Student: How does a nanobody grip a largely helical surface where greasy side chains lie among polar ones? That is the problem posed by this DUF2007 domain-containing protein from Gammaproteobacteria.

Target sequence: MKPVYHPQNTIEAHLIRGMLAQQGIECVIQGEYLQGGLGELPMAGTLAVLVSENTFDSAREIIASYEQSLLA

Starting nanobody: QVQLQESGGGLVQPGGSLRLSCAASGSTFIPDFMGWYRQVPGKERELVATITSGGTTYFADSARGRFTISRGNAKNTVYLQMNNLKPEDTAVYYCWSWSARDNPGFTWGQGTQVTVSS

Predicted structure:
């Protein structure tokens, strides 16, 4: 499994997963908890969308199109 | 090709409500996803809400609990109901759609201004 995109939040993560699924690409959304200083509660960490290595290039193509639409 | 027409923006006081509408046209297929971005001048565009053709919804943390998104009966129209509006919600709100079939990639509208000010 390889990270193909790091969404800013869960809404973006689910959007990316939905777009990949429509193209037949399975993915996993992985979140990480950040451990701050002593006494801090766990916080939602950096999210990552992971795909298999054999679908990575196809997934990147879809995600690149998404990223390009944001620049408009 | 999908075309989007937005409406419903305006000026509202803090604590108020607005309902934004977006109609998709120009395709024989319902878009796979529709939703809303917003942009404050000088900041990056922020995803606010999405809805799938099957009716599943997702919201940004900033909108969760205050905003709802729904589709019309024909599923080619999406609504964003915004309640308990705050000055931080002031932005240009863009409707968007995505479809893998007739128009691969994103389509977005011209934007509608929402201003929350006393």
């Amino acid at each position: 499994m390889k990270p193909v995109y790091h969404p800013q939040n869960t809404i973006e993560a689910h959007l990316i997963r939905g777009m990949l699924a429509q193209q037949g690409i399975e993915c996993v959304i992985q979140g990480e908890y950040l451990q701050g200083g002593l006494g801090e509660l766990p916080m939602a960490g950096t999210l990552a969308v992971l795909v298999s290595e054999n679908t990575f290039d196809s997934a990147r193509e879809i995600i690149a199109s998404y990223e390009q639409s944001l620049l408009a | 090709q999908v075309q989007l027409q937005e409406s419903g923006g305006g000026l509202v006081q803090p604590g108020g409500s607005l309902r934004l509408s977006c109609a998709a046209s120009g395709s024989t297929f319902i878009p796979d996803f529709m939703g809303w971005y917003r942009q404050v001048p000088g900041k990056e565009r922020e995803l606010v809400a999405t809805i799938t053709s099957g009716g599943t919804t997702y919201f940004a943390d900033s909108a969760r609990g205050r905003f709802t998104i729904s589709r019309g009966n024909a599923k080619n129209t999406v609504y964003l109901q915004m309640n308990n509006l705050k000055p931080e919600d002031t932005a240009v709100y863009y409707c968007w759609s995505w479809s893998a079939r007739d128009n691969p990639g994103f389509t977005w509208g011209q934007g509608t201004q929402v201003t929350v000010s006393s």

Tutor: It has to cover the greasy parts without stranding polar groups away from water. The structures and binding effects we discuss are computed, not measured, and may be mistaken. Numbering runs sequentially along each chain, and every replacement is in the nanobody, made on the best design so far.

Student: What does T50R in CDR2 do?

Tutor: The predicted effect is negative. Neither the starting design nor this variant settles into a reliable pose, so contacts cannot say why the long, charged arginine does worse than threonine.

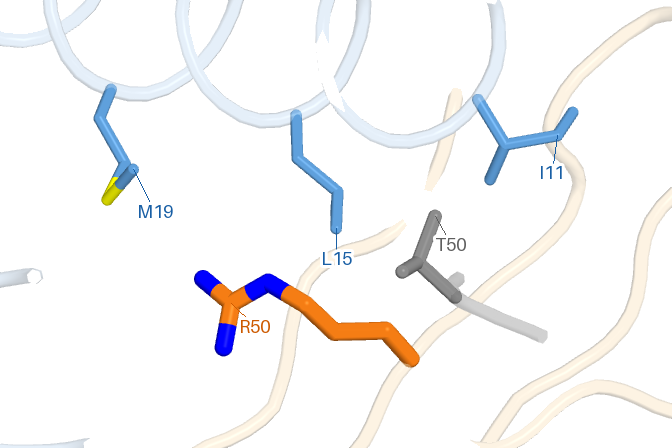
T50R near target I11, L15 and M19, with the old side chain gray, the new one orange and target residues blue. Dashes in these pictures mark polar contacts in a single prediction; the text goes by what most predictions agree on, which may be fewer bonds.

Student: And F59H, also in CDR2?

Tutor: It is predicted to be harmless, though no help. With either ring, the nanobody's placement remains uncertain.

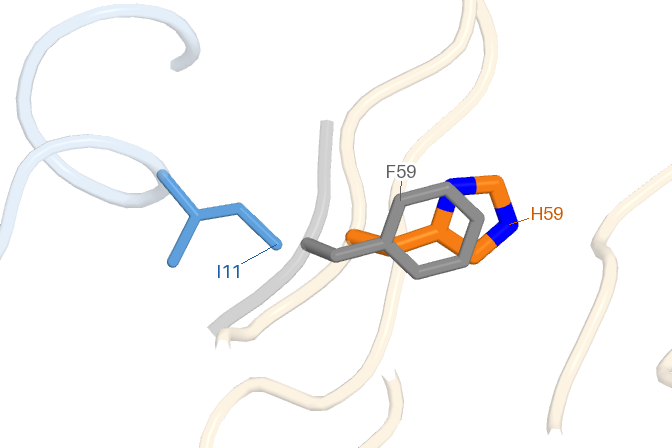
F59H near target I11.

Student: What about D32E+G105Q?

Tutor: The pair scores about level with the start. A longer acid in CDR1 and a new side chain in CDR3 still give no dependable pose.

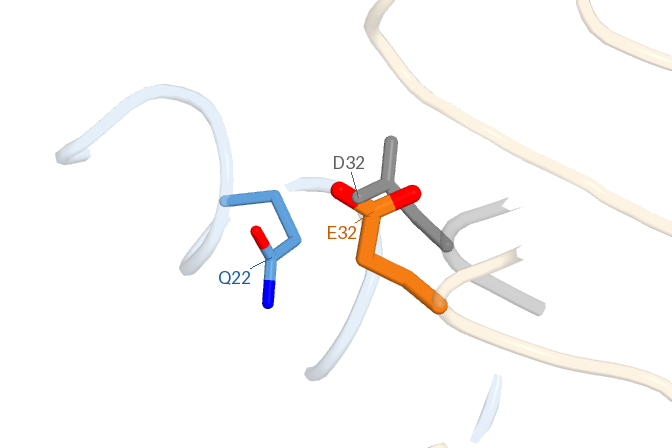
D32E near target Q22.

Student: How does Y58S fare?

Tutor: The predicted effect is neutral. The CDR2 serine grazes target I11 and H14, but there is no trustworthy earlier pose for comparison. We keep the tyrosine.

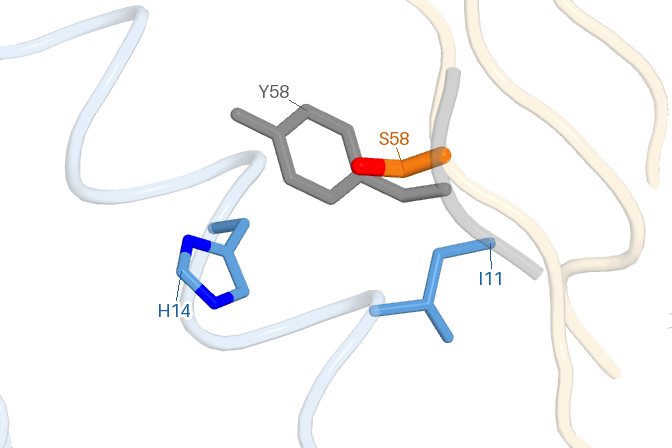
Y58S with target I11 and H14.

Student: And D32E+T50A?

Tutor: Predicted binding is essentially unchanged. Lengthening the acid while trimming the threonine leaves the docking unresolved.

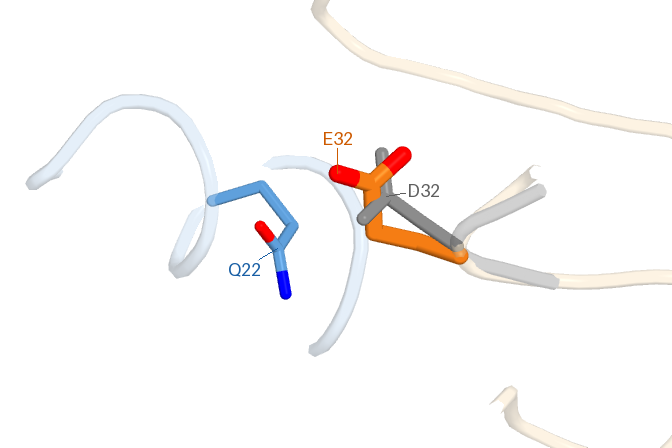
D32E beside target Q22.

Student: What happens with A100V in CDR3?

Tutor: It scores about the same as the start. Valine adds greasy bulk, but no convincing interface appears, and the starting design remains the best so far.

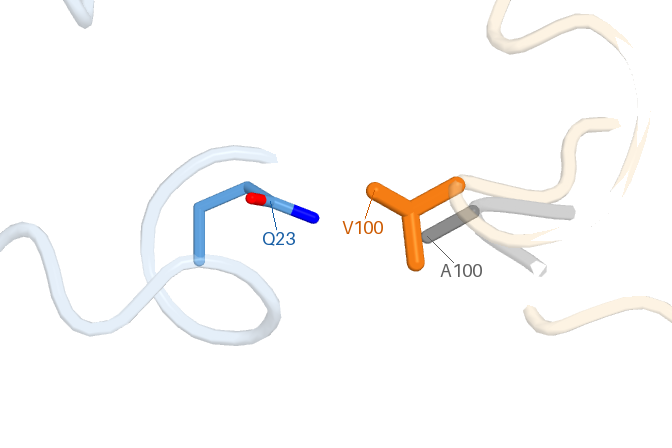
A100V near target Q23.

Student: What about F33I in CDR1?

Tutor: This variant is predicted to bind more tightly, and it becomes the best design so far. Where phenylalanine gave no reliable pose, isoleucine rests against target L15, G18 and M19. Glycine has no side chain, so it leaves a shallow hollow on the helix, which a compact, branched hydrocarbon probably fits better than a broad ring.

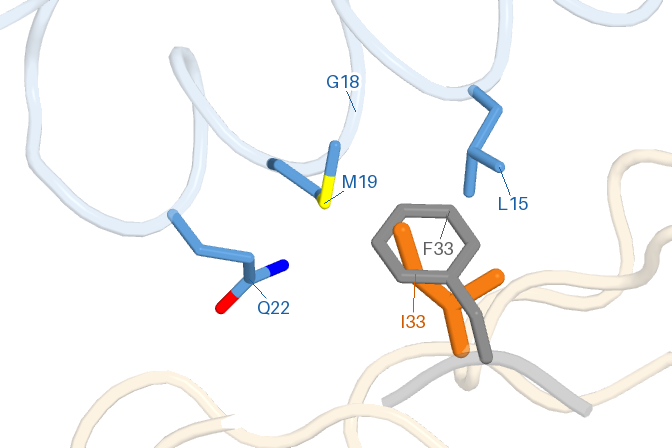
F33I with target L15, G18, M19 and Q22.

Student: Then what does I33D do?

Tutor: The predicted effect is strongly negative. The packing against target L15, G18 and M19 goes, along with any clear pose. Burying a charge on that greasy patch would probably cost water contacts that nothing there restores.

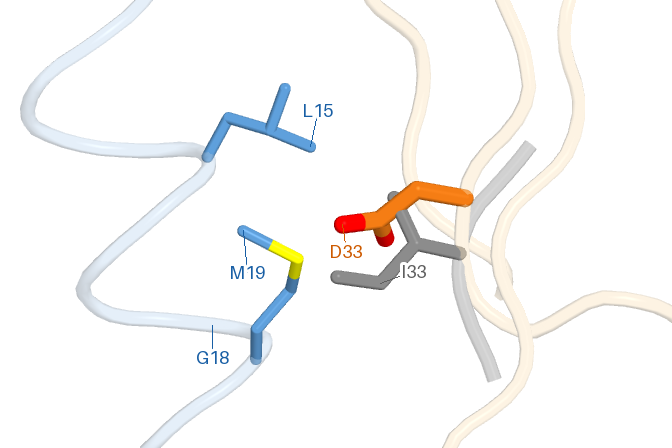
I33D with target L15, G18 and M19.

Student: And W98I in CDR3?

Tutor: It scores far below the best design so far. Tryptophan lies against target M19 and Q22, while isoleucine yields no dependable pose. Being hydrophobic seems insufficient here, and the broad ring may be needed to span both residues.

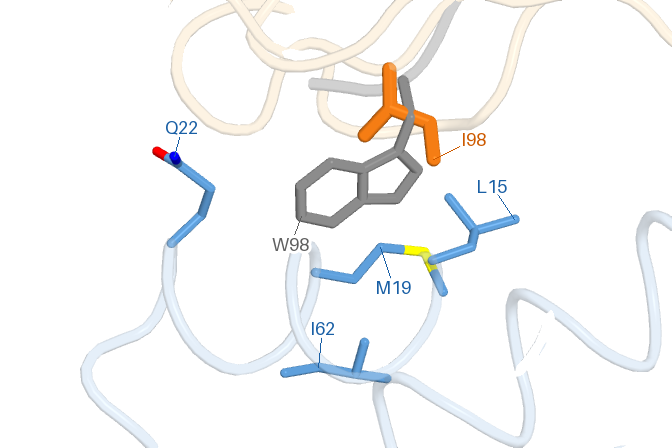
W98I laid onto the earlier design's pose, with target L15, M19, Q22 and I62.

Student: How about I33S?

Tutor: It is predicted to be very harmful, and the docking becomes uncertain. Serine is uncharged, so charge cannot be the only concern at this position. It is probably too small and polar to cover target L15, G18 and M19 as isoleucine does.

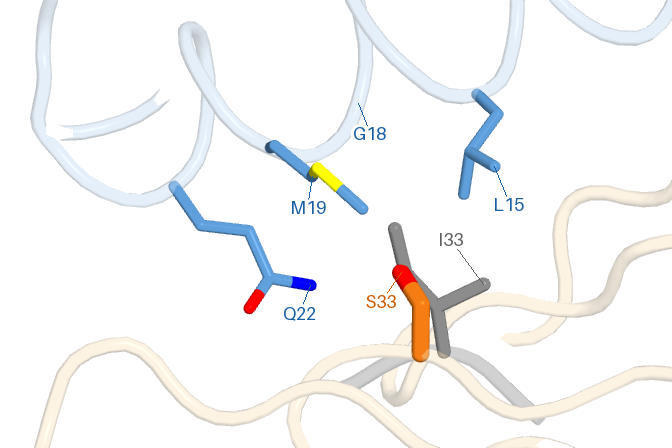
I33S with target L15, G18, M19 and Q22.

Student: What of I33L+F59V?

Tutor: This variant is predicted to bind more weakly. Leucine keeps target M19 but loses L15 and G18, while position 59 only brushes target I11 with either side chain. That suggests the position of isoleucine's branch matters, although the valine could share the blame.

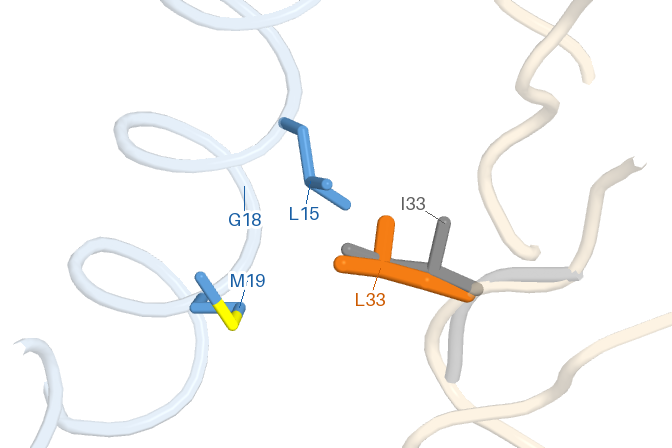
I33L with target L15, G18 and M19.

Student: And F106T in CDR3?

Tutor: Its predicted effect is sharply negative. Phenylalanine sits against target M19, Y66 and S69, and with threonine no clear pose remains. A short, partly polar side chain probably leaves too much of that surface uncovered.

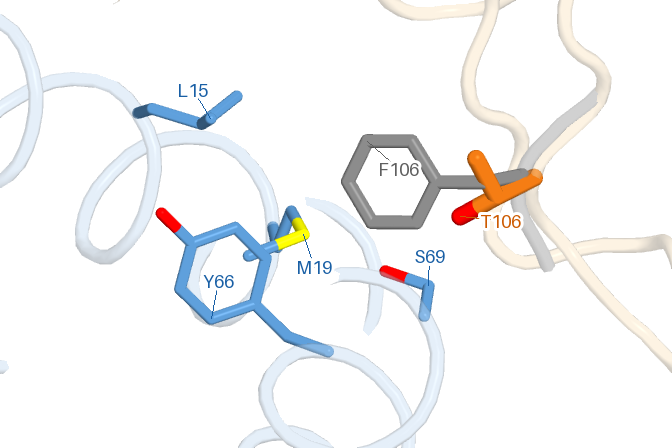
F106T laid onto the earlier design's pose, with target L15, M19, Y66 and S69.

Student: What does D32R+I33M give?

Tutor: A variant that scores far below the best design so far. Aspartate's contact with target Q22 and isoleucine's with L15, G18 and M19 give way to an uncertain placement. The reversed charge, the flexible methionine or both could be responsible.

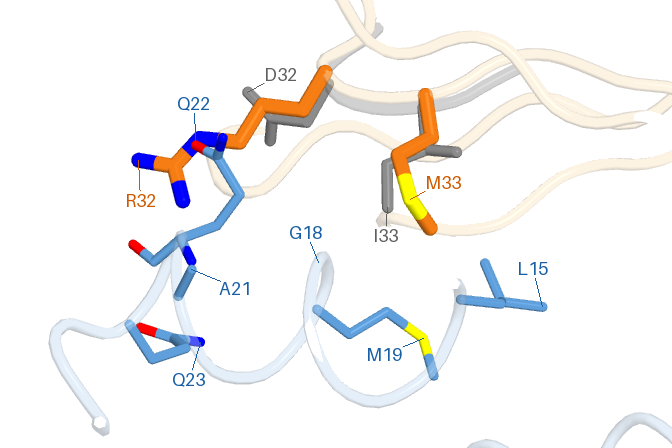
D32R+I33M laid onto the earlier design's pose, with target L15, G18, M19, A21, Q22 and Q23.

Student: How does W96D in CDR3 fare?

Tutor: It is predicted to bind much more weakly. Tryptophan presses on target L15, whereas aspartate gives no reliable pose. A leucine side chain offers a carboxylate no polar partner, which likely explains the loss.

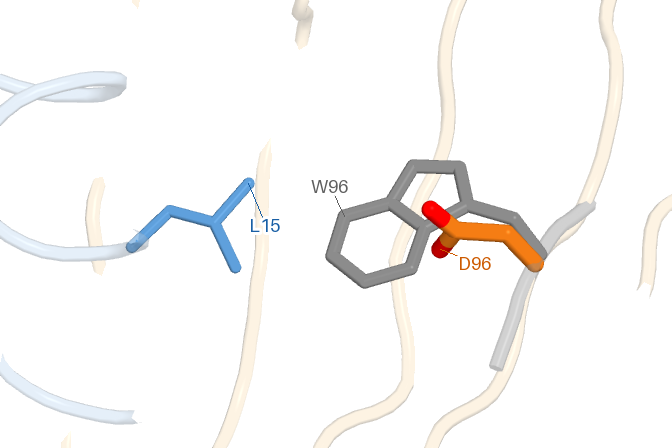
W96D laid onto the earlier design's pose, with target L15.

Student: And T50W+Y58H?

Tutor: Together they are predicted to be harmful. Threonine packs against target I11, and tyrosine both rests on target H14 and hydrogen-bonds to it. The variant has no dependable pose. Tryptophan may crowd the site, or histidine may fall short of its partner, but the pair does not separate these possibilities.

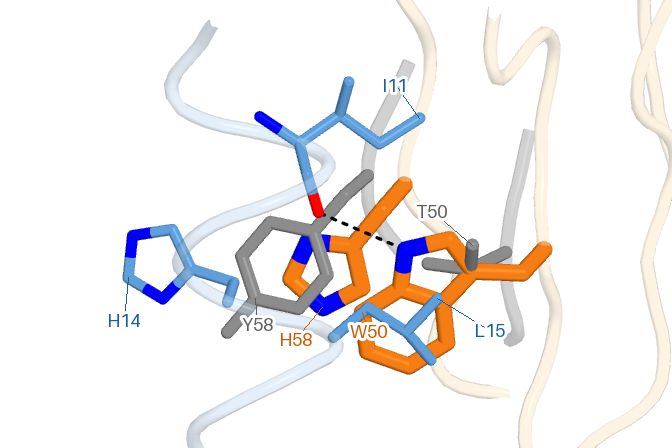
T50W+Y58H with target I11, H14 and L15.

Student: What about W96F+P104R, both in CDR3?

Tutor: The predicted effect is positive, and both replacements carry forward. Phenylalanine keeps tryptophan's contact with target L15. Arginine lightly touches target S65 and S69, where proline had no steady contact.

Elsewhere, nanobody Y37 now meets target L70, nanobody Y58 meets target I11, and the backbone of nanobody F106 hydrogen-bonds to target S69. A smaller ring or a loop freed from proline may let the surfaces settle together, but neither replacement can be credited alone.

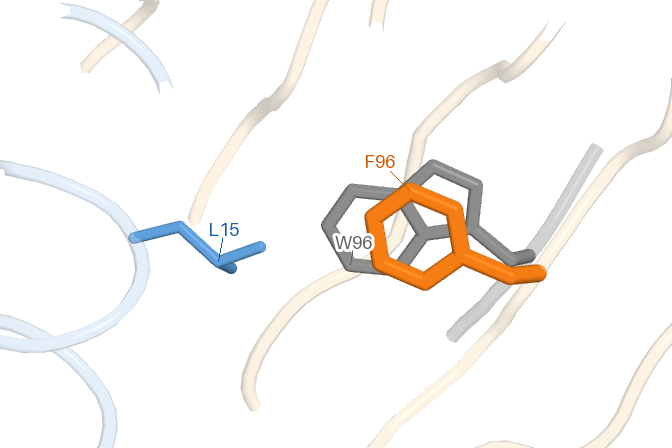
W96F with target L15.

Student: What does F106L do in that design?

Tutor: It is predicted to be helpful and gives a new best design so far. Phenylalanine now lies against target L15, Y66 and S69. Leucine packs only against Y66 and keeps the backbone hydrogen bond to S69, so the contacts do not explain the gain. Perhaps leucine supplies the greasy reach that threonine lacked, while fitting more easily than a ring.

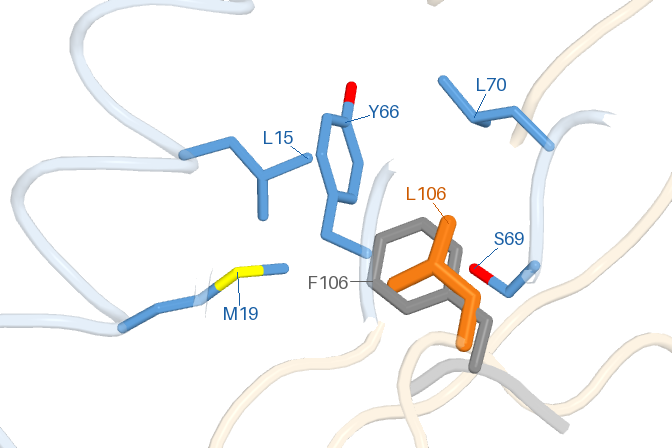
F106L with target L15, M19, Y66, S69 and L70.

Student: And D32T in CDR1?

Tutor: It scores far below the best design so far. Aspartate lies against target Q22, but threonine meets target L70 in a different pose. Aspartate may help hold the loop or its orientation, though its one contact hardly explains so large a change.

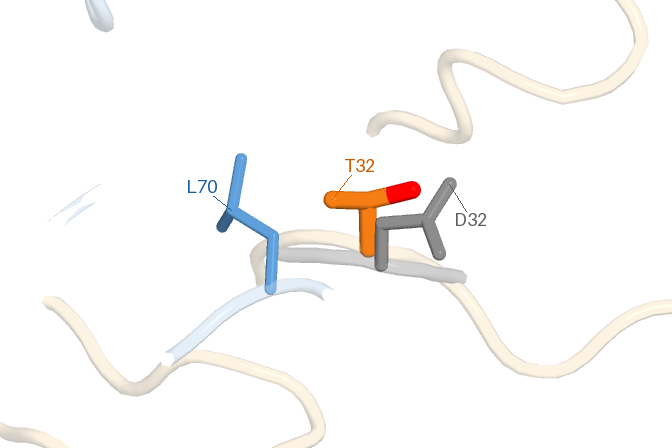
D32T with target L70, the old binder laid onto the new pose.

Student: Which design comes out best overall?

Tutor: The one carrying F33I+W96F+P104R+F106L. It scores far above the start, although its modelled interface is only moderately certain.

Final nanobody: QVQLQESGGGLVQPGGSLRLSCAASGSTFIPDIMGWYRQVPGKERELVATITSGGTTYFADSARGRFTISRGNAKNTVYLQMNNLKPEDTAVYYCFSWSARDNRGLTWGQGTQVTVSS

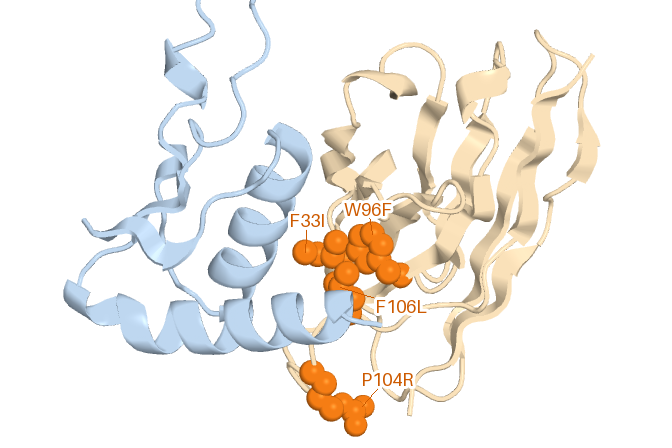
The final complex, with the target pale blue, the binder pale orange and side chains that differ from the start as orange spheres.

Student: So what does this target want from a binder?

Tutor: The predictions favor closely fitted hydrophobic cover around target L15, G18 and M19. On the nanobody, that means branched isoleucine at 33, an aromatic ring at 96 against target L15, and broad tryptophan at 98 across target M19 and Q22. Leucine at 106 suits target Y66. Phenylalanine at 96 is favored together with arginine at 104.

Around this core, they favor keeping nanobody D32 beside target Q22, and nanobody T50 and Y58 by target I11 and H14, though serine at 58 was neutral in the starting design. The backbones of nanobody A100 and L106 hydrogen-bond to target Q23 and S69, respectively. The framework also takes part in the model, though it was never varied: nanobody L47 covers target I11, E12 and L15, while nanobody Y37 and W108 rest on target L70 and hydrogen-bond to target Y66 and the S69 backbone, respectively.

The predictions argue against an acid at 33 or 96, small polar residues at 33 or 106, arginine at 50 and threonine at 32. They also discourage treating greasy side chains as interchangeable, since isoleucine beats a ring at 33 but loses badly to one at 98.